The starting design was a nanobody modeled against MmsB, a 3-hydroxyisobutyrate dehydrogenase from Burkholderiales, with all three CDRs touching the target. An interface score from predicted complexes underlies every effect described, so structures and outcomes alike were computed, not measured.

Target sequence: MTYSETGLTSRHVAALAPIEDYLQGHITGKAEFMYKAFAADARIVSFRDGKLHSLTVEEFTSARCPGHPAADEAQRKRLITQFDVVGNAGVAKVVLEYPGVTFTDYMTLLEIDGVWKIVNKTFSAAPR

Starting nanobody, numbered sequentially rather than by an antibody scheme: QVQLVESGGGLVQAGDSLRVSCAGSGFTYIILGMGWFRQAPGKEREFVASISVNGYTNYADSVRGRFTISRDNAESMMYLQMNSLKPEDTAVYYCAASVRYGSSNANEDDYDYWGQGTQVTVSS

Co-folded model of the target and the binder:
Amino acid sequence: MTYSETGLTSRHVAALAPIEDYLQGHITGKAEFMYKAFAADARIVSFRDGKLHSLTVEEFTSARCPGHPAADEAQRKRLITQFDVVGNAGVAKVVLEYPGVTFTDYMTLLEIDGVWKIVNKTFSAAPR
Amino acid sequence: QVQLVESGGGLVQAGDSLRVSCAGSGFTYIILGMGWFRQAPGKEREFVASISVNGYTNYADSVRGRFTISRDNAESMMYLQMNSLKPEDTAVYYCAASVRYGSSNANEDDYDYWGQGTQVTVSS
Repeated sequence: MTYSETGLTSRHVAALAPIEDYLQGHITGKAEFMYKAFAADARIVSFRDGKLHSLTVEEFTSARCPGHPAADEAQRKRLITQFDVVGNAGVAKVVLEYPGVTFTDYMTLLEIDGVWKIVNKTFSAAPR
Repeated sequence: QVQLVESGGGLVQAGDSLRVSCAGSGFTYIILGMGWFRQAPGKEREFVASISVNGYTNYADSVRGRFTISRDNAESMMYLQMNSLKPEDTAVYYCAASVRYGSSNANEDDYDYWGQGTQVTVSS
């Protein structure tokens, strides 16, 4: 699939906002970006070690947002590899290329009262 | 084919303003960051300013307060408004774009695509 910047609509651009806030939350380690990115009722979901894990935003930020960047932040890279918006709903695939591990995030997005939010993150982690 | 094309360079007097533009085309991924770098004769290319997809900006100390970066994502355009120009701002100005998102948008190595440059010359 080919995605072109010249094909972006204003709705596509607005829907990128919560994705960038999410990326800033990981870069800075500050929970405020995650609360800006996620809808209040959002879930962060994965299946690992034979068990389904489903976190609230509060649980996710408690685990992932220490208030400062990770020691290896300079080596961390992040991409959006797929992105689509139809009406008030969207999807994104975000790849986090960290030392020793790659996370692949599948995000669903909604425009809620004029503001785009991540309403679900389902992800996989692959060791390197 | 990804292309970045700068325009708007020229010869101006110290104290003048100038706006340079960067037009992008042919991207197959979302461009998460764009930036301006510059290279004066005999010097290494240096960071000037960067802007994220949602408008987070960073500036080199030498231009902060005088230069303003902006972008129009829908038109794949980026701009650098340069006010209070000084002779030391004389350089070839390059636009750059990244499909990656990291902690620093100030390093050349963070950028995947580069334009050919536009000359800005500031005379005393």

In CDR1, I30 rested against target Y3, L16, I80 and F83, and L32 against target L79 and I80. CDR2 faced a helix, where binder S52 and N54 hydrogen-bonded to target E20. In CDR3, Y101 lay along target L23 and I27, hydrogen-bonded to E20 and Q24, and paired its backbone with that of strand residue R78. Each step edited the best design so far, called the parent.

Step 1 made S52->A/S103->G, and the predicted effect on binding was unfavorable. Binder S52 had bonded to target E20, and S103 in CDR3 had touched target E73. The variant had no reliable placement, so its contacts could not be read. Alanine lacks a hydroxyl to offer E20, a plausible cost, though the edits were not separated. Neither was kept.

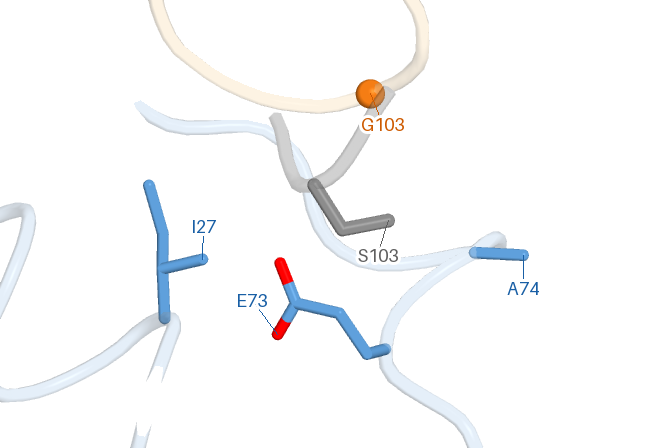
S103->G near target I27, E73 and A74, with the old side chain gray, the new one orange and target residues blue. Throughout, dashed lines are the polar contacts of just the one model drawn; the description keeps to bonds found in a majority of the models.

When Y29->L/V99->Y was modeled in step 2, the complex was stabilized. In CDR1, Y29 had only grazed target Y3, whereas the leucine settled against strand residue T81. Position 99 in CDR3 stayed marginal to target R78 and L79. Elsewhere, framework residues N73 and A74 gained backbone hydrogen bonds with target L8, while binder R100 lost contact with L79. The smaller leucine may have let this side of the binder seat better. This variant became the parent.

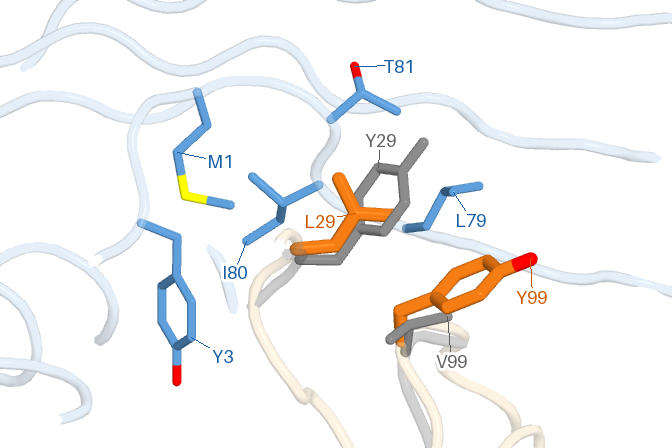
Y29->L/V99->Y beside target Y3, L79, I80 and T81.

In step 3, adding N54->T/Y56->R/S104->F was predicted to make binding tighter. In CDR2, threonine 54 gave up asparagine's contact with target A17 and a backbone bond to E20, but still hydrogen-bonded to E20 and now touched L16, as did binder V53. Arginine 56 kept tyrosine's contact with E20 and added salt bridges to E20 and D21, despite lying near target K36. Position 104 made no lasting contact before or after. The CDR2 edits seemed to suit a helix that is both greasy and acidic, and all three edits were carried forward.

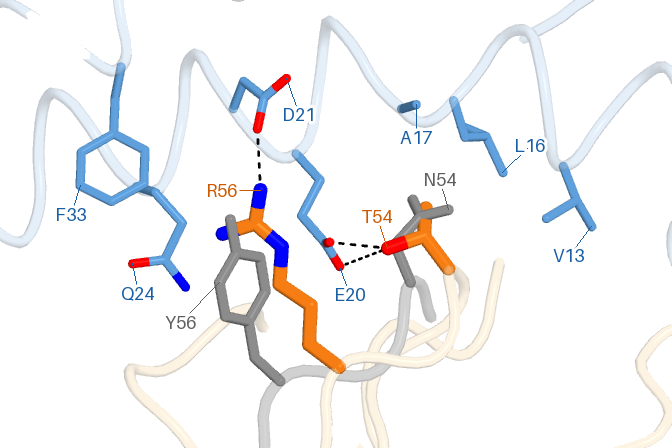
N54->T/Y56->R with target L16, A17, E20, D21 and Q24.

Under R100->Y/G102->T in step 4, predicted affinity went up. Binder R100 had held its positive charge close to target K77. Tyrosine removed that charge and lay against both K77 and L79, a likely source of the gain, since an aromatic ring suits their hydrocarbon portions. Position 102 only brushed target I27 either way, and binder R56 lost its salt bridge to E20. The pair entered the parent together.

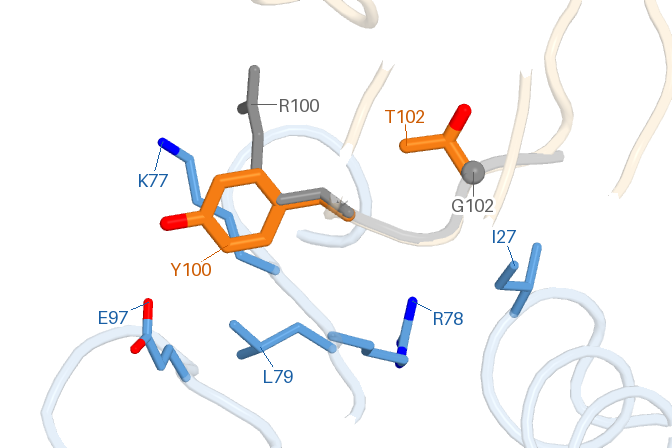
R100->Y/G102->T with target I27, K77, R78 and L79.

For N107->R/E108->P in step 5, the computed effect on binding was essentially null. Neither CDR3 position had engaged the target, and afterward only the arginine grazed target A74. The framework's backbone bonds to target L8 disappeared, which suggested that they were not essential. The parent stayed.

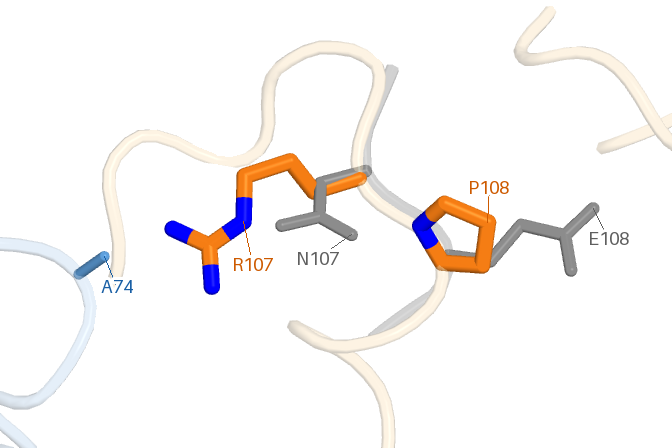
N107->R/E108->P near target A74.

When S103->G/D110->E/D112->Q was modeled in step 6, the complex was about as stable as before, and the edits were dropped. Binder positions 110 and 112 remained out of contact, while glycine 103 skimmed target Q24 as well as the I27 that serine had brushed. Binder A74 lost its bond to target L8. Tolerance of glycine here pointed to S52->A as the costly edit in step 1, although the parent had since changed.

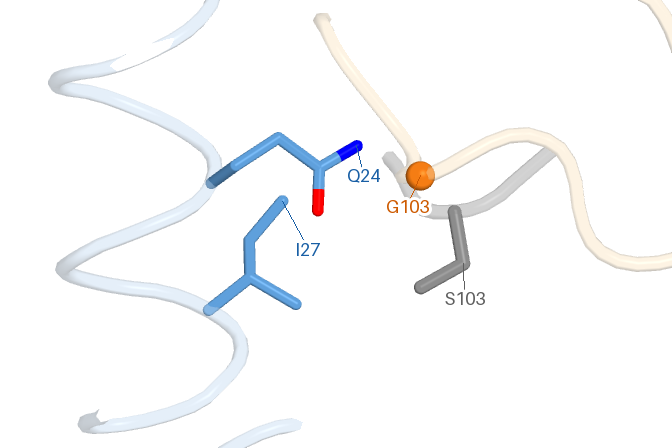
S103->G beside target Q24 and I27.

Adding S103->G/N107->R/D110->E in step 7 was expected to make binding little different. Glycine again only skimmed target Q24 and I27, and the other two positions stayed unengaged. Binder R56 gained a salt bridge to target D21 without evident benefit, so the parent was retained.

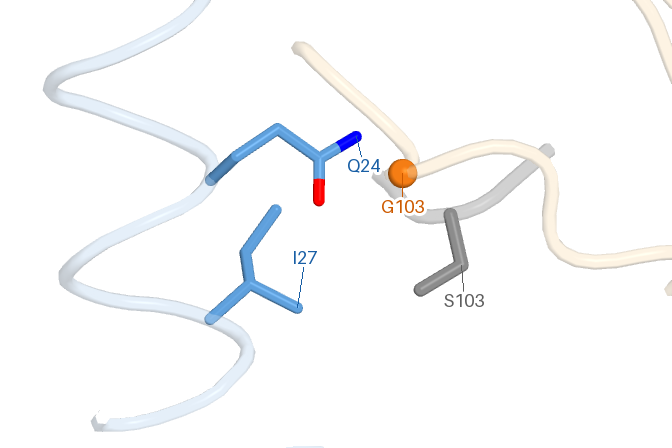
S103->G with target Q24 and I27.

Under T54->P/R56->N/T102->H in step 8, predicted affinity fell sharply. Proline, which cannot donate a hydrogen bond, lost threonine's bond to target E20 and its contact with L16. The shorter asparagine no longer reached E20 or Q24, although histidine 102 pressed more closely on I27. The binder shifted, with L29 leaving target T81 and L32 leaving L79 and I80. New contacts from binder I30 and I31 apparently could not make up for the loosened CDR2. The variant was discarded.

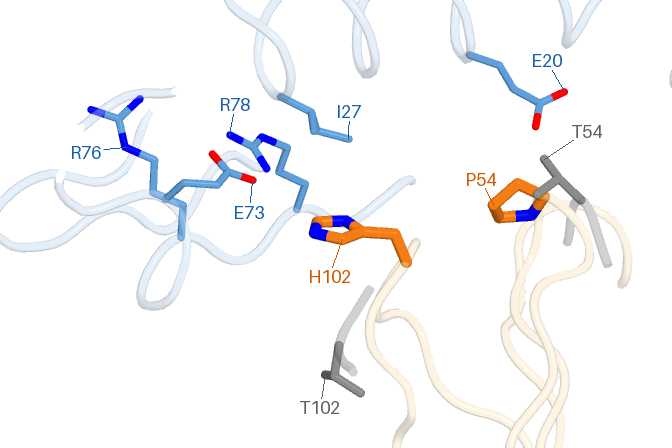
T54->P/T102->H near target E20, I27 and R78, with the old binder laid onto the new pose.

Step 9 tried N107->R/D110->E, and the predicted effect on binding was negligible. Both CDR3 positions lacked persistent target contacts before and after, so even the added positive charge presumably had no partner. The parent was unchanged.

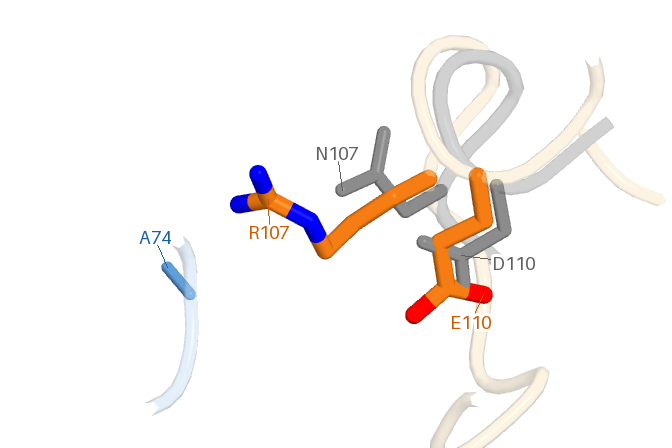
N107->R/D110->E near target A74.

When V53->D/S103->M was modeled in step 10, the complex was strongly destabilized, and the pair was rejected. Binder V53 had rested on target L16, while S103 had only brushed I27. No dependable pose emerged. Aspartate would put a charge against a leucine and near the acidic E20, which made it the likelier culprit, though the bulkier methionine could have contributed.

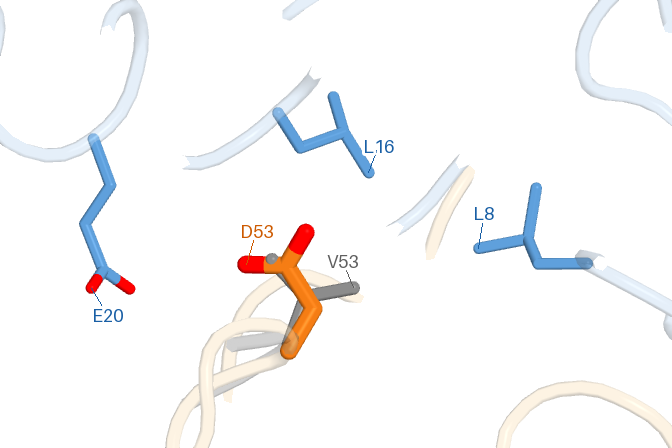
V53->D near target L8, L16 and E20, with the variant laid onto the earlier design's pose.

In step 11, adding L32->A/Y101->E was predicted to make binding much weaker. Binder L32 had covered target L79 and I80, and Y101 had linked the target's helix to its strand. The variant could not be placed with confidence. Alanine probably left the strand poorly covered, while glutamate replaced an aromatic ring with a charge that E20 would repel. Neither edit was kept.

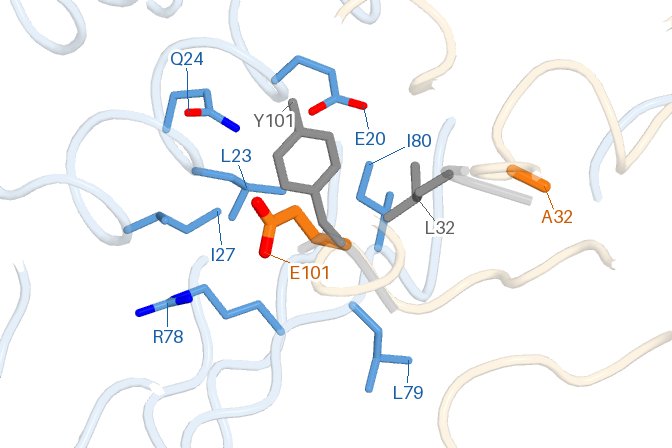
L32->A/Y101->E among target E20, L23, Q24, I27, L79 and I80.

Under A106->S/D110->E in step 12, predicted affinity held roughly steady. These were conservative edits at CDR3 positions with no stable target contact in either design, and the parent stood.

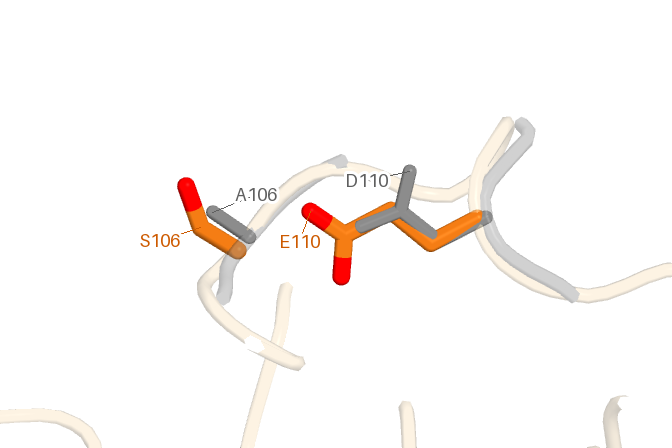
A106->S/D110->E, with no target residue close enough to draw.

For T28->S/Y101->K in step 13, the computed effect on binding was strongly unfavorable. Position 28 in CDR1 lost only a glancing contact with target Y3. Lysine 101, however, retained none of tyrosine's interactions with target E20, L23, Q24, I27 or R78. Binder L32 traded L79 for L23, and R56 regained its salt bridge to E20. Since a positive charge had now fared badly too, position 101 probably needed the ring and its hydroxyl. The variant was set aside.

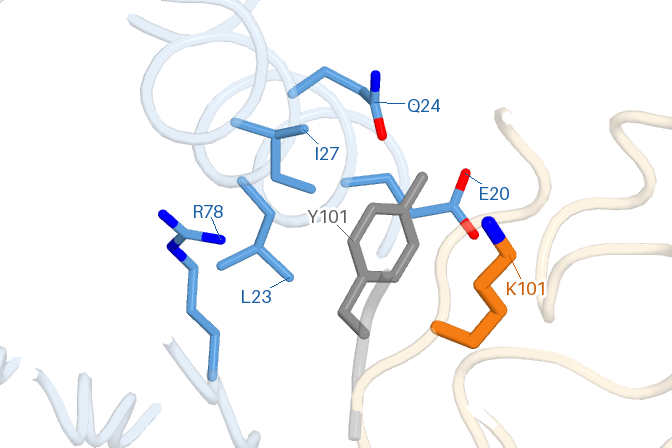
Y101->K with target E20, L23, Q24, I27 and R78.

When T54->D/Y100->N/Y101->Q was modeled in step 14, the complex was greatly destabilized. No trustworthy pose remained. Aspartate replaced a hydrogen-bond donor to target E20 with a like charge, and the two amides replaced rings that had covered target K77, L79, L23 and I27. Any of these could have hurt, and none was adopted.

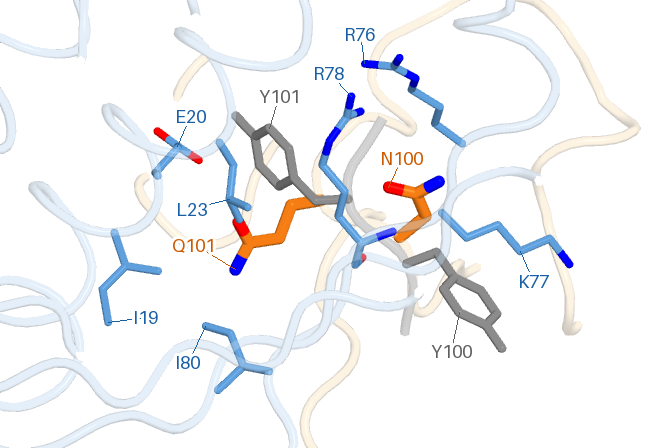
Y100->N/Y101->Q near target E20, L23, K77 and R78, with the variant laid onto the earlier design's pose.

Adding S52->T/S103->T in step 15 was expected to leave binding about the same. Threonine 52 preserved serine's hydrogen bond to target E20, consistent with the hydroxyl being what mattered. Position 103 still only brushed I27. Binder R56 recovered its salt bridge to E20, again to no clear advantage, and the parent stayed.

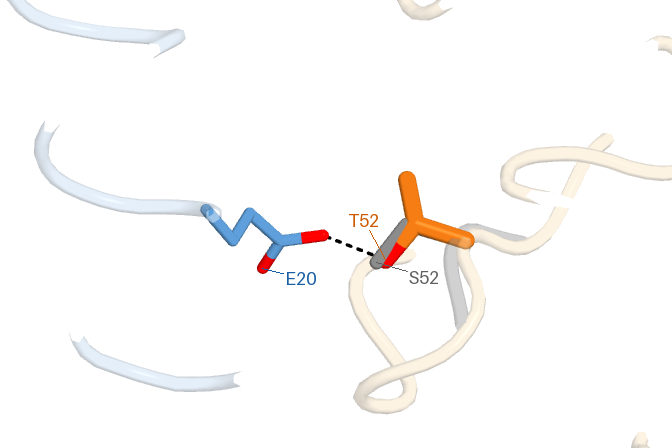
S52->T beside target E20.

The best design was therefore the parent formed in step 4, carrying Y29->L/N54->T/Y56->R/V99->Y/R100->Y/G102->T/S104->F. It was predicted to bind far better than the start, with a confidently modeled interface.

Final sequence: QVQLVESGGGLVQAGDSLRVSCAGSGFTLIILGMGWFRQAPGKEREFVASISVTGRTNYADSVRGRFTISRDNAESMMYLQMNSLKPEDTAVYYCAASYYYTSFNANEDDYDYWGQGTQVTVSS

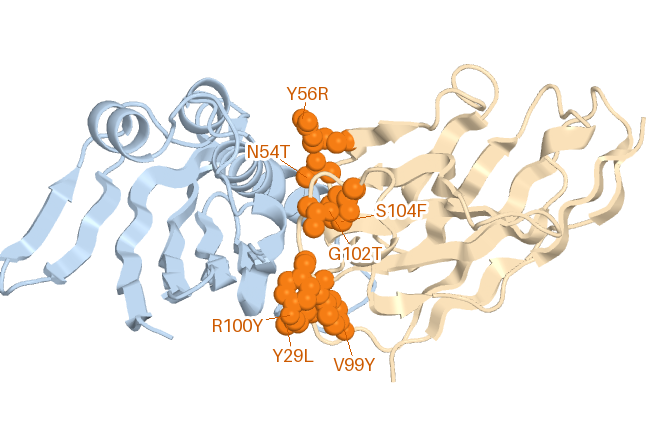
The whole final complex, with the target pale blue, the binder pale orange and side chains that differ from the start as orange spheres.

The predictions favored tyrosine at binder position 101, spanning the target's helix and strand, and a hydroxyl at 52 and 54 for target E20. They favored hydrophobic side chains at binder 29, 30, 32 and 53 to cover target T81, F83, L79, I80 and L16, and tyrosine rather than arginine at 100, beside target K77. Arginine suited binder 56, although its salt bridges came and went. Binder 103 tolerated small residues, and the edits tried from 106 to 112 made little difference. The changes to avoid, each inferred from combined edits, were acidic residues near target L16 and E20, loss of the CDR2 hydroxyls, shrinking binder L32, and replacing Y101 with a charged or amide side chain.